Q: The most distinctive residue of this binding site is a cysteine, held in a short loop between a serine and a lysine, with β-strands alongside. The target is a DUF1573 domain-containing protein from Flavobacteriaceae, and the binder is a nanobody of 113 residues. Numbering runs sequentially along each chain as shown.
Target sequence: MKRLFYILLLLSIVGCSVRKHQLNTNDLSNSSIYDFGITKKAESLRATFVLKNTFDNPINLYKVATSCKCVKAELNKTKLKPDESTKVNVTFNTEGLKGLQKKVITIETDNPHNKYLQFYIKTEIID
Starting nanobody: QVQLVESGGGLVQPGRSLRLSCAASGYPFRFFYLAWYRQAPGKQRELVASIDSDGNTDYADSVKGRFTISRDNGKNTVYLQMNSLKPEDTAVYYCNVGGLDYWGQGTQVTVSS

The predicted pose of the binder on its target:
Amino acid sequence: MKRLFYILLLLSIVGCSVRKHQLNTNDLSNSSIYDFGITKKAESLRATFVLKNTFDNPINLYKVATSCKCVKAELNKTKLKPDESTKVNVTFNTEGLKGLQKKVITIETDNPHNKYLQFYIKTEIID
Amino acid sequence: QVQLVESGGGLVQPGRSLRLSCAASGYPFRFFYLAWYRQAPGKQRELVASIDSDGNTDYADSVKGRFTISRDNGKNTVYLQMNSLKPEDTAVYYCNVGGLDYWGQGTQVTVSS
Repeated sequence: MKRLFYILLLLSIVGCSVRKHQLNTNDLSNSSIYDFGITKKAESLRATFVLKNTFDNPINLYKVATSCKCVKAELNKTKLKPDESTKVNVTFNTEGLKGLQKKVITIETDNPHNKYLQFYIKTEIID
Repeated sequence: QVQLVESGGGLVQPGRSLRLSCAASGYPFRFFYLAWYRQAPGKQRELVASIDSDGNTDYADSVKGRFTISRDNGKNTVYLQMNSLKPEDTAVYYCNVGGLDYWGQGTQVTVSS
């Protein structure tokens, strides 16, 4: 009983951490923001997102572009059937930046109603 | 479909100025950083200048103080003002949107007496 209880706790903690970076294609909007929180100068911030195709049709992800050279974003896989996922690996270099920073990542698709999928990253940089 | 059209290149004497333009269709520039690259014969394409969506700029050391990048999001256009041109600035110049692998034909700049 007590040993089974500890195993369930460990599994739930791991599961919660993975869900922090989930992106669903239907839910992407201007309000889809990942916050790195308060950070110090000249850091290389990294996050991996799981982008799930929650549309009813397959989707091609053509290109990933950013609002700043300070942000790089890479896709592991560019063709997604419904319910398939890819990783979006994001690096945000804050060198030379100050204060509140908000950047947009844009993914171009072949979906005629959702040609651009967008999400934001942000941080507040302190000295 | 993305089309990039660079213009404003030409043959000029050292010390003169040129202004390059790049217009694009199909991409709303306001979400992307913009850049100018150049490629001289037999050399790799190199970054010359960039401007992010907030208007922050960065320049290669070889052009700093002589070149100015600017953007007009309303016209979906990026500019490169090139002052005090030198023979070493001779190259084909390319614009770039958000690091995407879309390239136009470029515009030739030749600085020669």
How does the nanobody meet that cysteine, and what else does it touch?

A: The cysteine is the target's Cys68. In the model, the binder's Tyr33, in CDR1, covers the loop Ser67-Cys68-Lys69 and forms a backbone-to-backbone hydrogen bond with the target's Thr66. From CDR2, Asp52 also rests on Cys68, Ser53 pairs backbone to backbone with Ser67, and Asp54 forms a salt bridge with Lys103. On the strands, the binder's Phe31 lies against Val104 and Gln118, Phe32 against Ala65 and Thr106, and Pro28 against Tyr116. From CDR3, Leu100 sits on Lys63 and Ala65, while Tyr102 hydrogen-bonds to Glu108. All of this is computed: the structures are models, and the binding outcomes are estimates from predicted interface scores that nobody has measured.

Q: The first step makes two edits in CDR1, Phe31Gln and Tyr33Leu. One replaces an aromatic ring near Val104 and Gln118, the other the tyrosine over the cysteine loop. How does the pair fare?

A: It is far inferior to the starting design by the score, so the start remains the incumbent. The model finds no placement of the variant it can trust, which leaves no new contacts to read. A plausible inference is that leucine, smaller than tyrosine and without a polar group, covers the loop less well. Because the edits come together, neither can be given the blame.

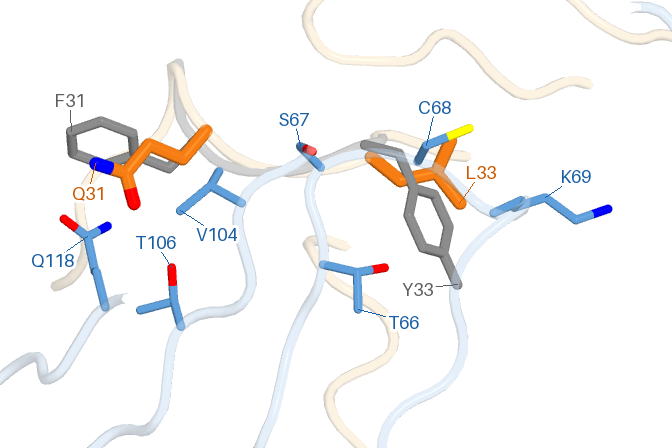
Phe31Gln and Tyr33Leu laid onto the earlier design's pose, with the old side chains gray, the new ones orange and the target's residues, including Cys68, Lys69, Val104 and Gln118, blue. Each close-up shows one of several predicted models, with close polar atoms joined by dashes; a bond that most other predictions lack is treated as absent in the text.

Q: The next step changes position 33 alone: Tyr33Glu. The target's Lys69 is close by, so a negative charge might find a partner. Does it?

A: The prediction says no: Tyr33Glu scores far below the incumbent, which stays the starting design. Again the modelled pose is too uncertain to interpret, so the tyrosine's contacts with Thr66, Ser67, Cys68 and Lys69 have no dependable replacement. Opposite charges attract in general, but a nearby lysine is evidently not enough here, and the contacts do not show why.

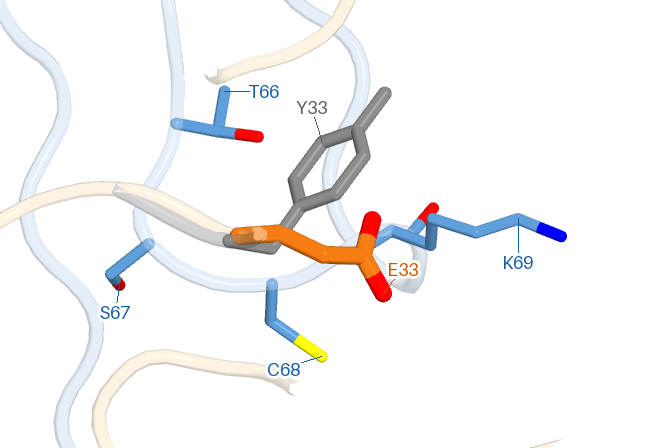
Tyr33Glu laid onto the earlier design's pose, beside the target's Thr66, Ser67, Cys68 and Lys69.

Q: Now Tyr33Leu returns with a different partner, Ser50Trp. Ser50 is in CDR2 and makes only slight contact with the target's Lys69, so tryptophan adds a great deal of bulk there. What happens?

A: The pair is a much poorer predicted binder than the incumbent, and the starting design is kept. No reliable pose emerges. The large tryptophan may crowd a spot where serine fits easily, but that is an inference, and the step cannot separate its effect from that of Leu33. Leucine at 33 has now been tried in two different pairs, never alone.

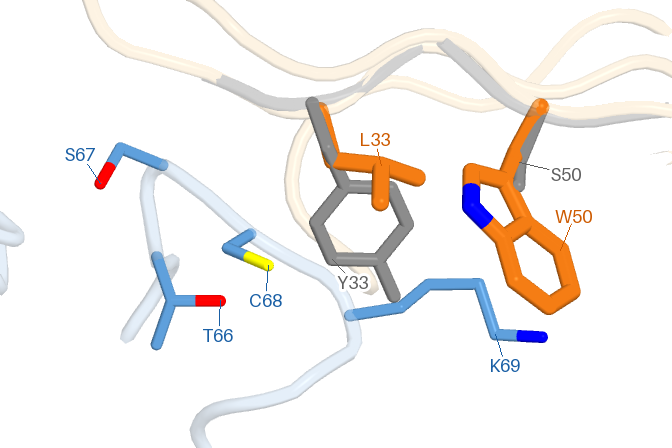
Tyr33Leu and Ser50Trp laid onto the earlier design's pose, with the target's Thr66, Ser67, Cys68 and Lys69.

Q: The following step shifts aromatic bulk from one loop to another: Phe32Leu in CDR1 and Leu100Phe in CDR3. Before it, Phe32 rests on Ala65 and Thr106, and Leu100 on Lys63 and Ala65. Is the exchange worthwhile?

A: Yes, it outperforms the starting design in silico, and both edits are carried forward in a new incumbent. Phe100 keeps Lys63 and Ala65 and adds contact with Glu108. Leu32 has only light contact with Ala65, Thr66, Ser67 and Thr106. The binder's Gly98 also gains a backbone-to-backbone hydrogen bond with Thr66. The larger ring at 100 probably covers more of the strand surface, though the gain belongs to the pair.

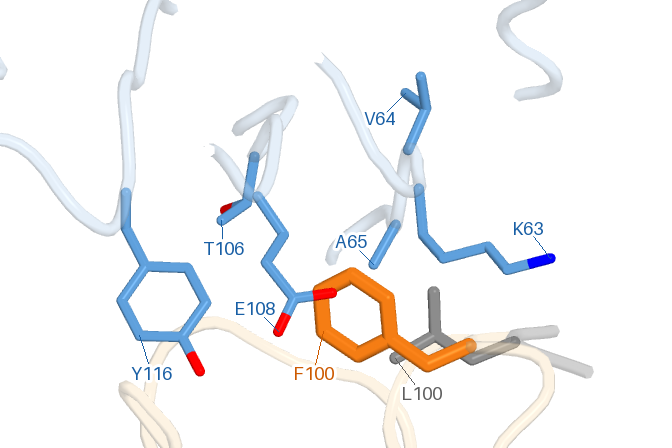
Leu100Phe, with the target's Lys63, Val64, Ala65, Thr106, Glu108 and Tyr116.

Q: With Leu32 and Phe100 in place, the next step turns to CDR2 with Ser50His and Ser53Lys. Ser50 touches Lys69, and Ser53 pairs through its backbone with Ser67. What do the larger side chains do?

A: Predicted affinity falls steeply, and the incumbent is unchanged. The model cannot place this variant with confidence either. One likely contributor is charge, since Lys53 brings a positive group to a site that already holds the target's Lys69 and Lys103. His50 was changed at the same time, so the fault cannot be assigned to one edit.

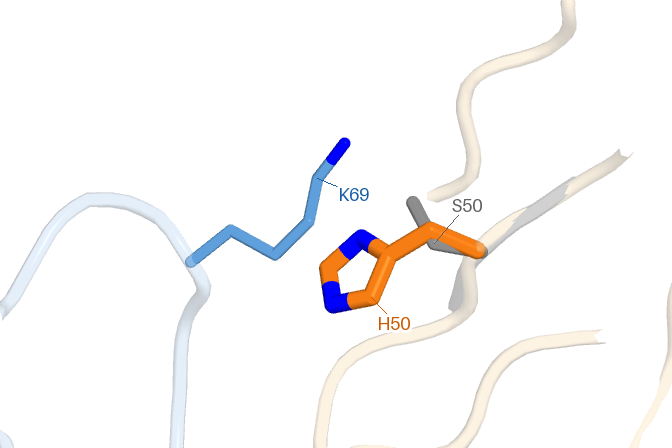
Ser50His laid onto the earlier design's pose, beside the target's Lys69.

Q: Next comes a single edit in CDR1, Pro28Lys. The proline lies against the target's Tyr116. Can lysine take over?

A: Lys28 is inferior by the score, and the incumbent keeps its proline. The lysine makes no lasting contact with the target. Neighbors adjust: the binder's Tyr27 now rests on Tyr116 and Phe100 reaches Val64, but these gains do not make up the difference. A compact, nonpolar proline probably suits the aromatic Tyr116 better than a flexible, charged chain.

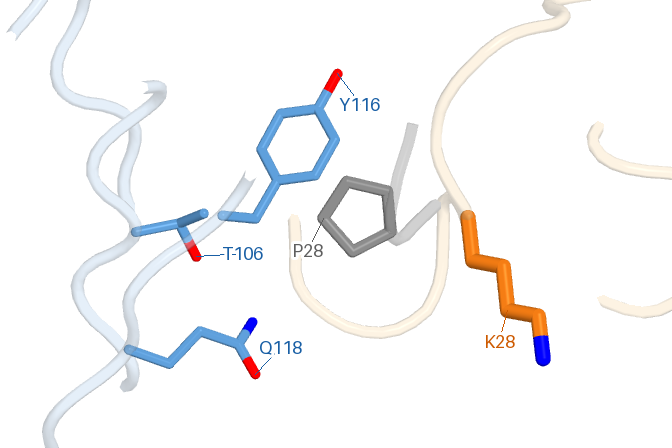
Pro28Lys, with the target's Thr106, Tyr116 and Gln118.

Q: The next step, Phe100Gly, removes the side chain at position 100 altogether. How much does the design depend on it?

A: Enough to matter: the glycine variant scores below the incumbent, so Phe100 stays. Contact with Lys63, Ala65 and Glu108 disappears from this position. Tyr102 moves onto Lys63 but loses its hydrogen bond to Glu108. The simplest inference is that glycine, with no side chain, leaves nonpolar surface uncovered.

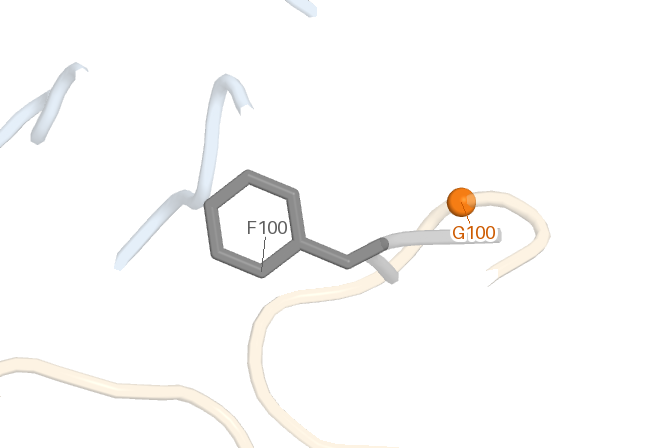
Phe100Gly, with the old binder laid onto the new pose; no target residue is close enough to be drawn.

Q: Position 33 comes up again with Tyr33Ser, which keeps a hydroxyl group but gives up the ring. Is the hydroxyl enough?

A: It is not, according to the model. Tyr33Ser is a far poorer predicted binder, and the incumbent holds. With no trustworthy pose, its contacts cannot be described. Serine is probably too short to cover Ser67, Cys68 and Lys69 as tyrosine does.

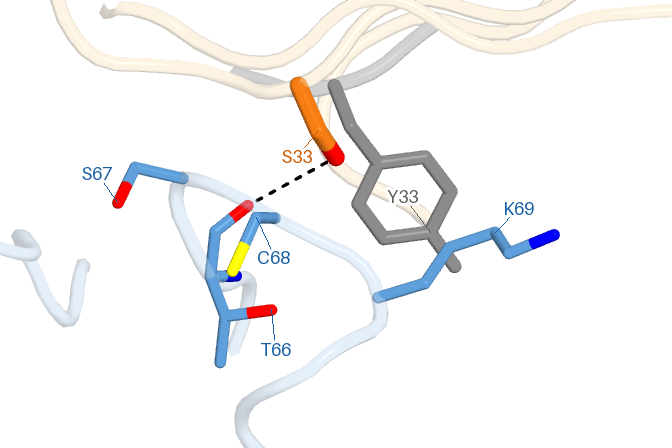
Tyr33Ser, with the target's Thr66, Ser67, Cys68 and Lys69.

Q: What if position 100 goes back to its original residue while Leu32 stays? That edit is Phe100Leu.

A: The score hardly moves, and the incumbent retains Phe100. Leu100 still covers Lys63 and Ala65 but gives up Glu108, and Tyr102 loses its hydrogen bond there. In exchange, the side chain of Tyr27 hydrogen-bonds to the backbone of Lys63 and lies against Ala65 and Thr106. Leucine and phenylalanine both supply nonpolar bulk, which may be what this position chiefly needs.

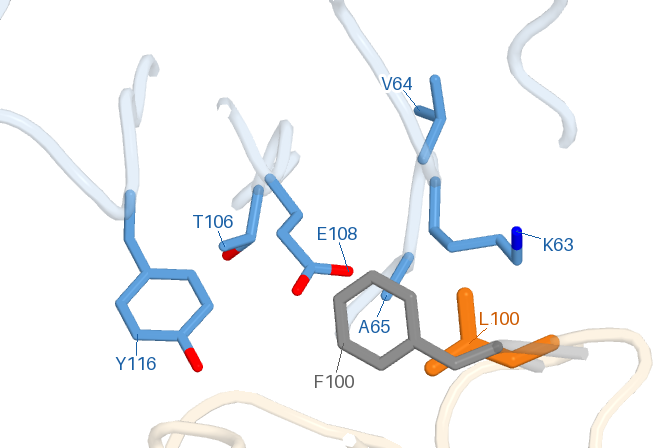
Phe100Leu, with the target's Lys63, Val64, Ala65, Thr106, Glu108 and Tyr116.

Q: The next step trims the neighboring loop with Leu32Ala. Leu32 has only light contacts, so does its size count?

A: It seems to: Leu32Ala underperforms the incumbent in silico and is not kept. Ala32 still grazes Thr66 and Ser67 but no longer reaches Ala65 or Thr106. Asp58 gains contact with Lys69, without rescuing the score. Alanine's smaller nonpolar surface is a reasonable explanation.

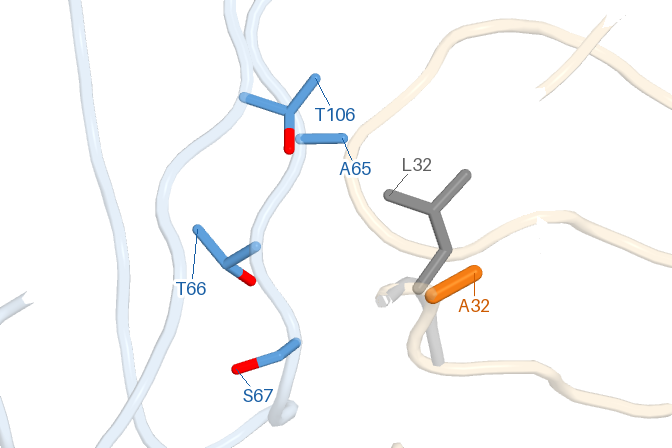
Leu32Ala, with the target's Ala65, Thr66, Ser67 and Thr106.

Q: The cysteine loop is revisited with Tyr33Arg, which puts a positive charge close to the target's Lys69. What does the model make of it?

A: Predicted affinity rises by a wide margin, and Tyr33Arg joins Leu32 and Phe100 in the new incumbent. Arg33 lies along Thr66, Ser67, Cys68 and Lys69. Around it, Pro28 touches Gln118, Leu32 settles on Thr106 and Phe100 reaches Tyr116. There are costs: the backbone hydrogen bonds of residues 33 and 98 to Thr66 and of Gly26 to Tyr116 are lost, as is Tyr102's bond to Glu108. Attraction to Lys69 cannot be the reason, since both charges are positive. Arginine's long, polar chain may simply span the loop well, but the contacts only partly account for so large a gain.

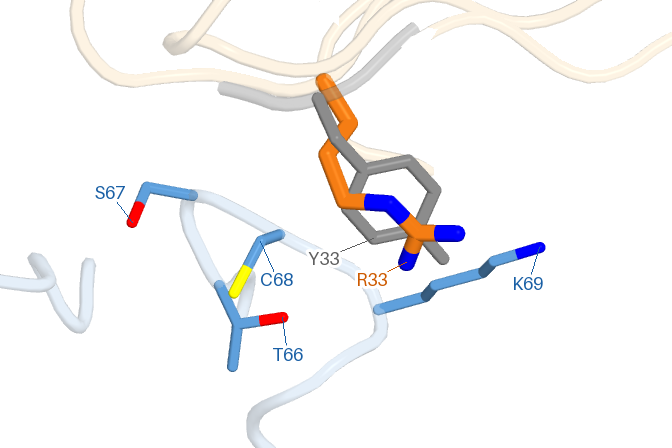
Tyr33Arg, with the target's Thr66, Ser67, Cys68 and Lys69.

Q: At the start of CDR1, Gly26 now only grazes the target's Tyr116. The next step is Gly26Tyr. Does a large ring find more to hold?

A: It does not, and the edit is inferior by the score, so glycine stays. Tyr26 has the same slight contact with Tyr116 that glycine had. The contacts therefore show no benefit from the added bulk, but they do not explain the loss either.

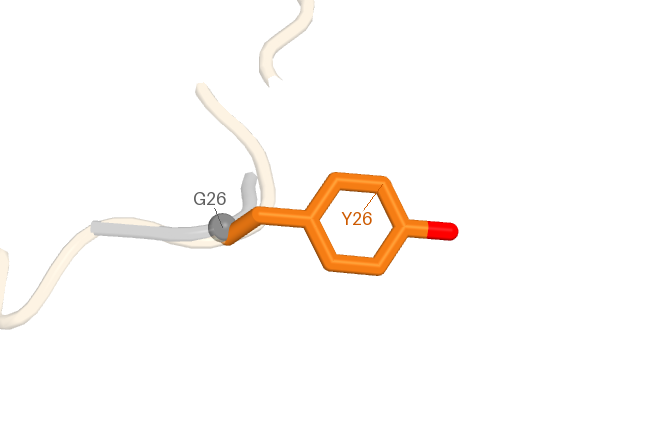
Gly26Tyr; no target residue is close enough to be drawn.

Q: Another step adds a single hydroxyl group with Phe31Tyr. Phe31 rests on Val104 in the incumbent. Does the extra polarity matter?

A: Barely, if at all: the variant scores level with the incumbent, which keeps phenylalanine. Tyr31 holds the same contact with Val104, and Tyr27 settles on Tyr116. The ring shared by both residues probably does most of the work.

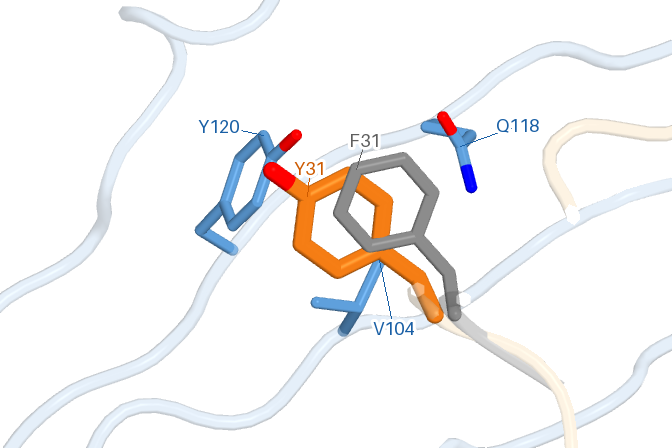
Phe31Tyr, with the target's Val104, Gln118 and Tyr120.

Q: Two adjacent positions change in the next step, Gly26Glu and Tyr27Val. Each residue touches Tyr116 only lightly beforehand. What is the result?

A: There is no real change in predicted affinity, and neither edit is adopted. Glu26 and Val27 touch Tyr116 as lightly as before. Tyr102, however, gains contact with Glu108 and hydrogen bonds to Glu108 and Lys115. Whether one edit helps while the other hurts cannot be told from the pair.

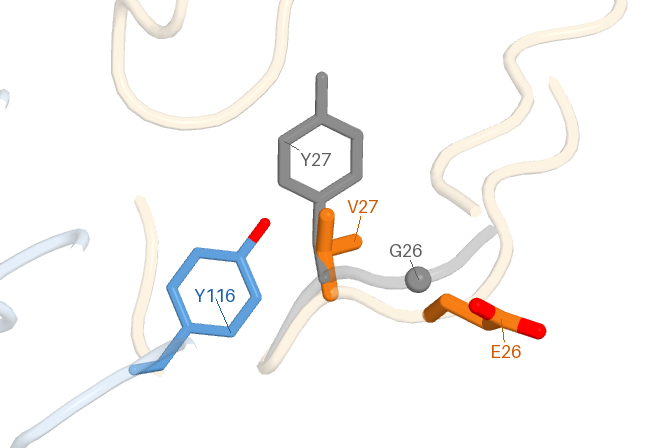
Gly26Glu and Tyr27Val, with the target's Tyr116.

Q: Position 26 is tested once more, with Gly26Pro. What does a rigid residue do there?

A: It is far inferior by the score, and the incumbent remains. On contacts alone this is surprising: Pro26 makes a backbone hydrogen bond to Tyr116, and Tyr102 regains one to Glu108. Against that, Arg33 loses its contact with Ser67. Proline's rigidity may force the loop into a less suitable shape, though the contacts do not establish it.

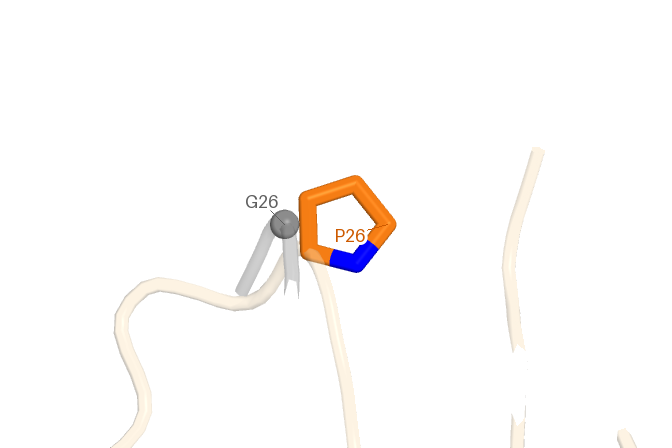
Gly26Pro; no target residue is close enough to be drawn.

Q: Next is Tyr27Phe, which removes one hydroxyl group from a residue that only brushes Tyr116. Can so small an edit register?

A: It does: Tyr27Phe is a better predicted binder and becomes the incumbent, alongside Leu32, Arg33 and Phe100. Phe27 now lies firmly against Tyr116, and Gly26 recovers its backbone hydrogen bond there. Phe100 extends to Val64 and Thr106, while Leu32 gives up Thr106. Without the hydroxyl, the ring is less polar, which probably suits close contact with another aromatic residue.

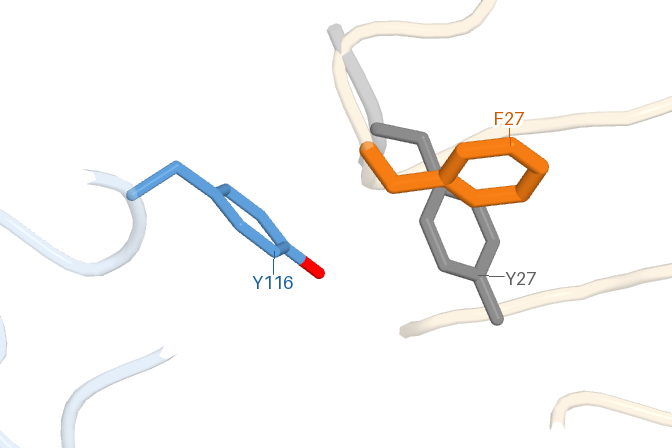
Tyr27Phe, with the target's Tyr116.

Q: In CDR2, Asp52 rests on the distinctive Cys68. The next step reverses its charge with Asp52Lys. How does the site respond?

A: The lysine variant scores far below the incumbent, and aspartate stays. The model offers no dependable pose. A likely factor is repulsion, because the new positive charge would sit in a region that already contains the target's Lys69 and the binder's own Arg33.

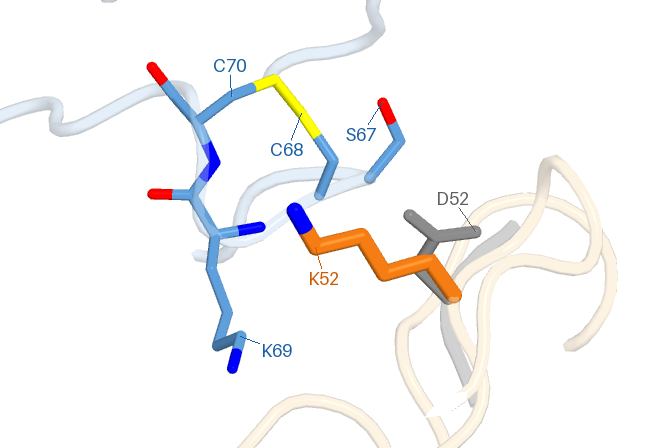
Asp52Lys laid onto the earlier design's pose, with the target's Ser67, Cys68, Lys69 and Cys70.

Q: And Tyr102Ala, in CDR3? In the incumbent, Tyr102 hydrogen-bonds to Glu108 and Tyr116 and also rests on Glu108.

A: Predicted affinity drops sharply, and Tyr102 is kept. Ala102 makes no steady contact with the target. The side chain of Ser53 gains a hydrogen bond to the backbone of Ser67, which does not compensate. Alanine has neither the ring nor the hydroxyl, so it probably cannot replace either kind of contact.

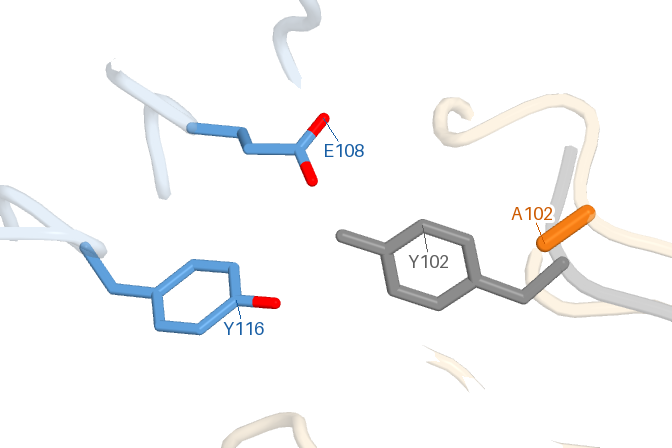
Tyr102Ala, with the target's Glu108 and Tyr116.

Q: Which design stands as the overall best, then?

A: It is the incumbent established by Tyr27Phe. It differs from the start by four edits, Tyr27Phe, Phe32Leu, Tyr33Arg and Leu100Phe, and its predicted affinity is far higher.
Final nanobody: QVQLVESGGGLVQPGRSLRLSCAASGFPFRFLRLAWYRQAPGKQRELVASIDSDGNTDYADSVKGRFTISRDNGKNTVYLQMNSLKPEDTAVYYCNVGGFDYWGQGTQVTVSS
The model is confident of this interface. Arg33 covers the cysteine loop, and its side chain hydrogen-bonds to the backbone of Thr66. Asp54 and Asp58 form salt bridges with Lys103 and Lys69, and Phe100 spans Lys63, Val64, Ala65, Thr106, Glu108 and Tyr116.

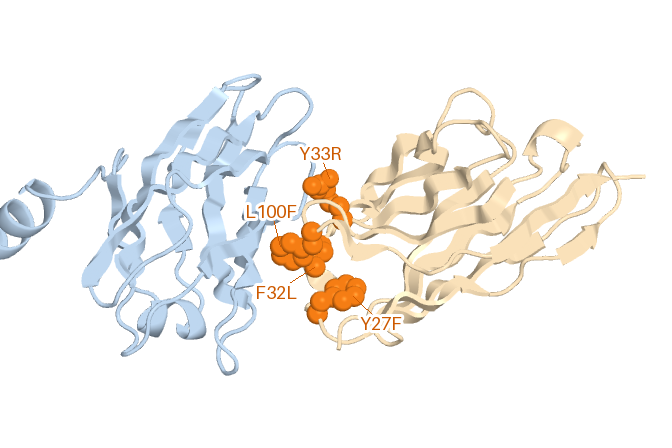
The whole final complex, target pale blue and binder pale orange, with the side chains that differ from the start as orange spheres.

Q: What does this target want from a binder?

A: The predictions favor a long, polar side chain over the cysteine loop: at position 33, arginine does best, tyrosine serves, and glutamate and serine fail, as does leucine in both of its pairs. Beside it, they favor aspartate at 52 over lysine. Serines at 50 and 53 look safer than bulky or charged replacements, although those were tested only in combination.

Against the strands, position 100 wants nonpolar bulk, with phenylalanine and leucine nearly equal and glycine worse. Position 32 prefers leucine to alanine; its exchange from phenylalanine was never isolated. Position 31 accepts either phenylalanine or tyrosine, while glutamine was tried only in a failed pair.

Near Tyr116, the predictions favor phenylalanine at 27 and proline at 28. They favor glycine at 26 over tyrosine and especially proline, with glutamate unresolved because it came with another edit. Tyrosine at 102 should stay, given its contacts with Glu108 and Tyr116. The main things to avoid are small residues at 33, 100 and 102, and added lysines at 28 and 52. Contact lists alone are an imperfect guide, as Gly26Pro shows.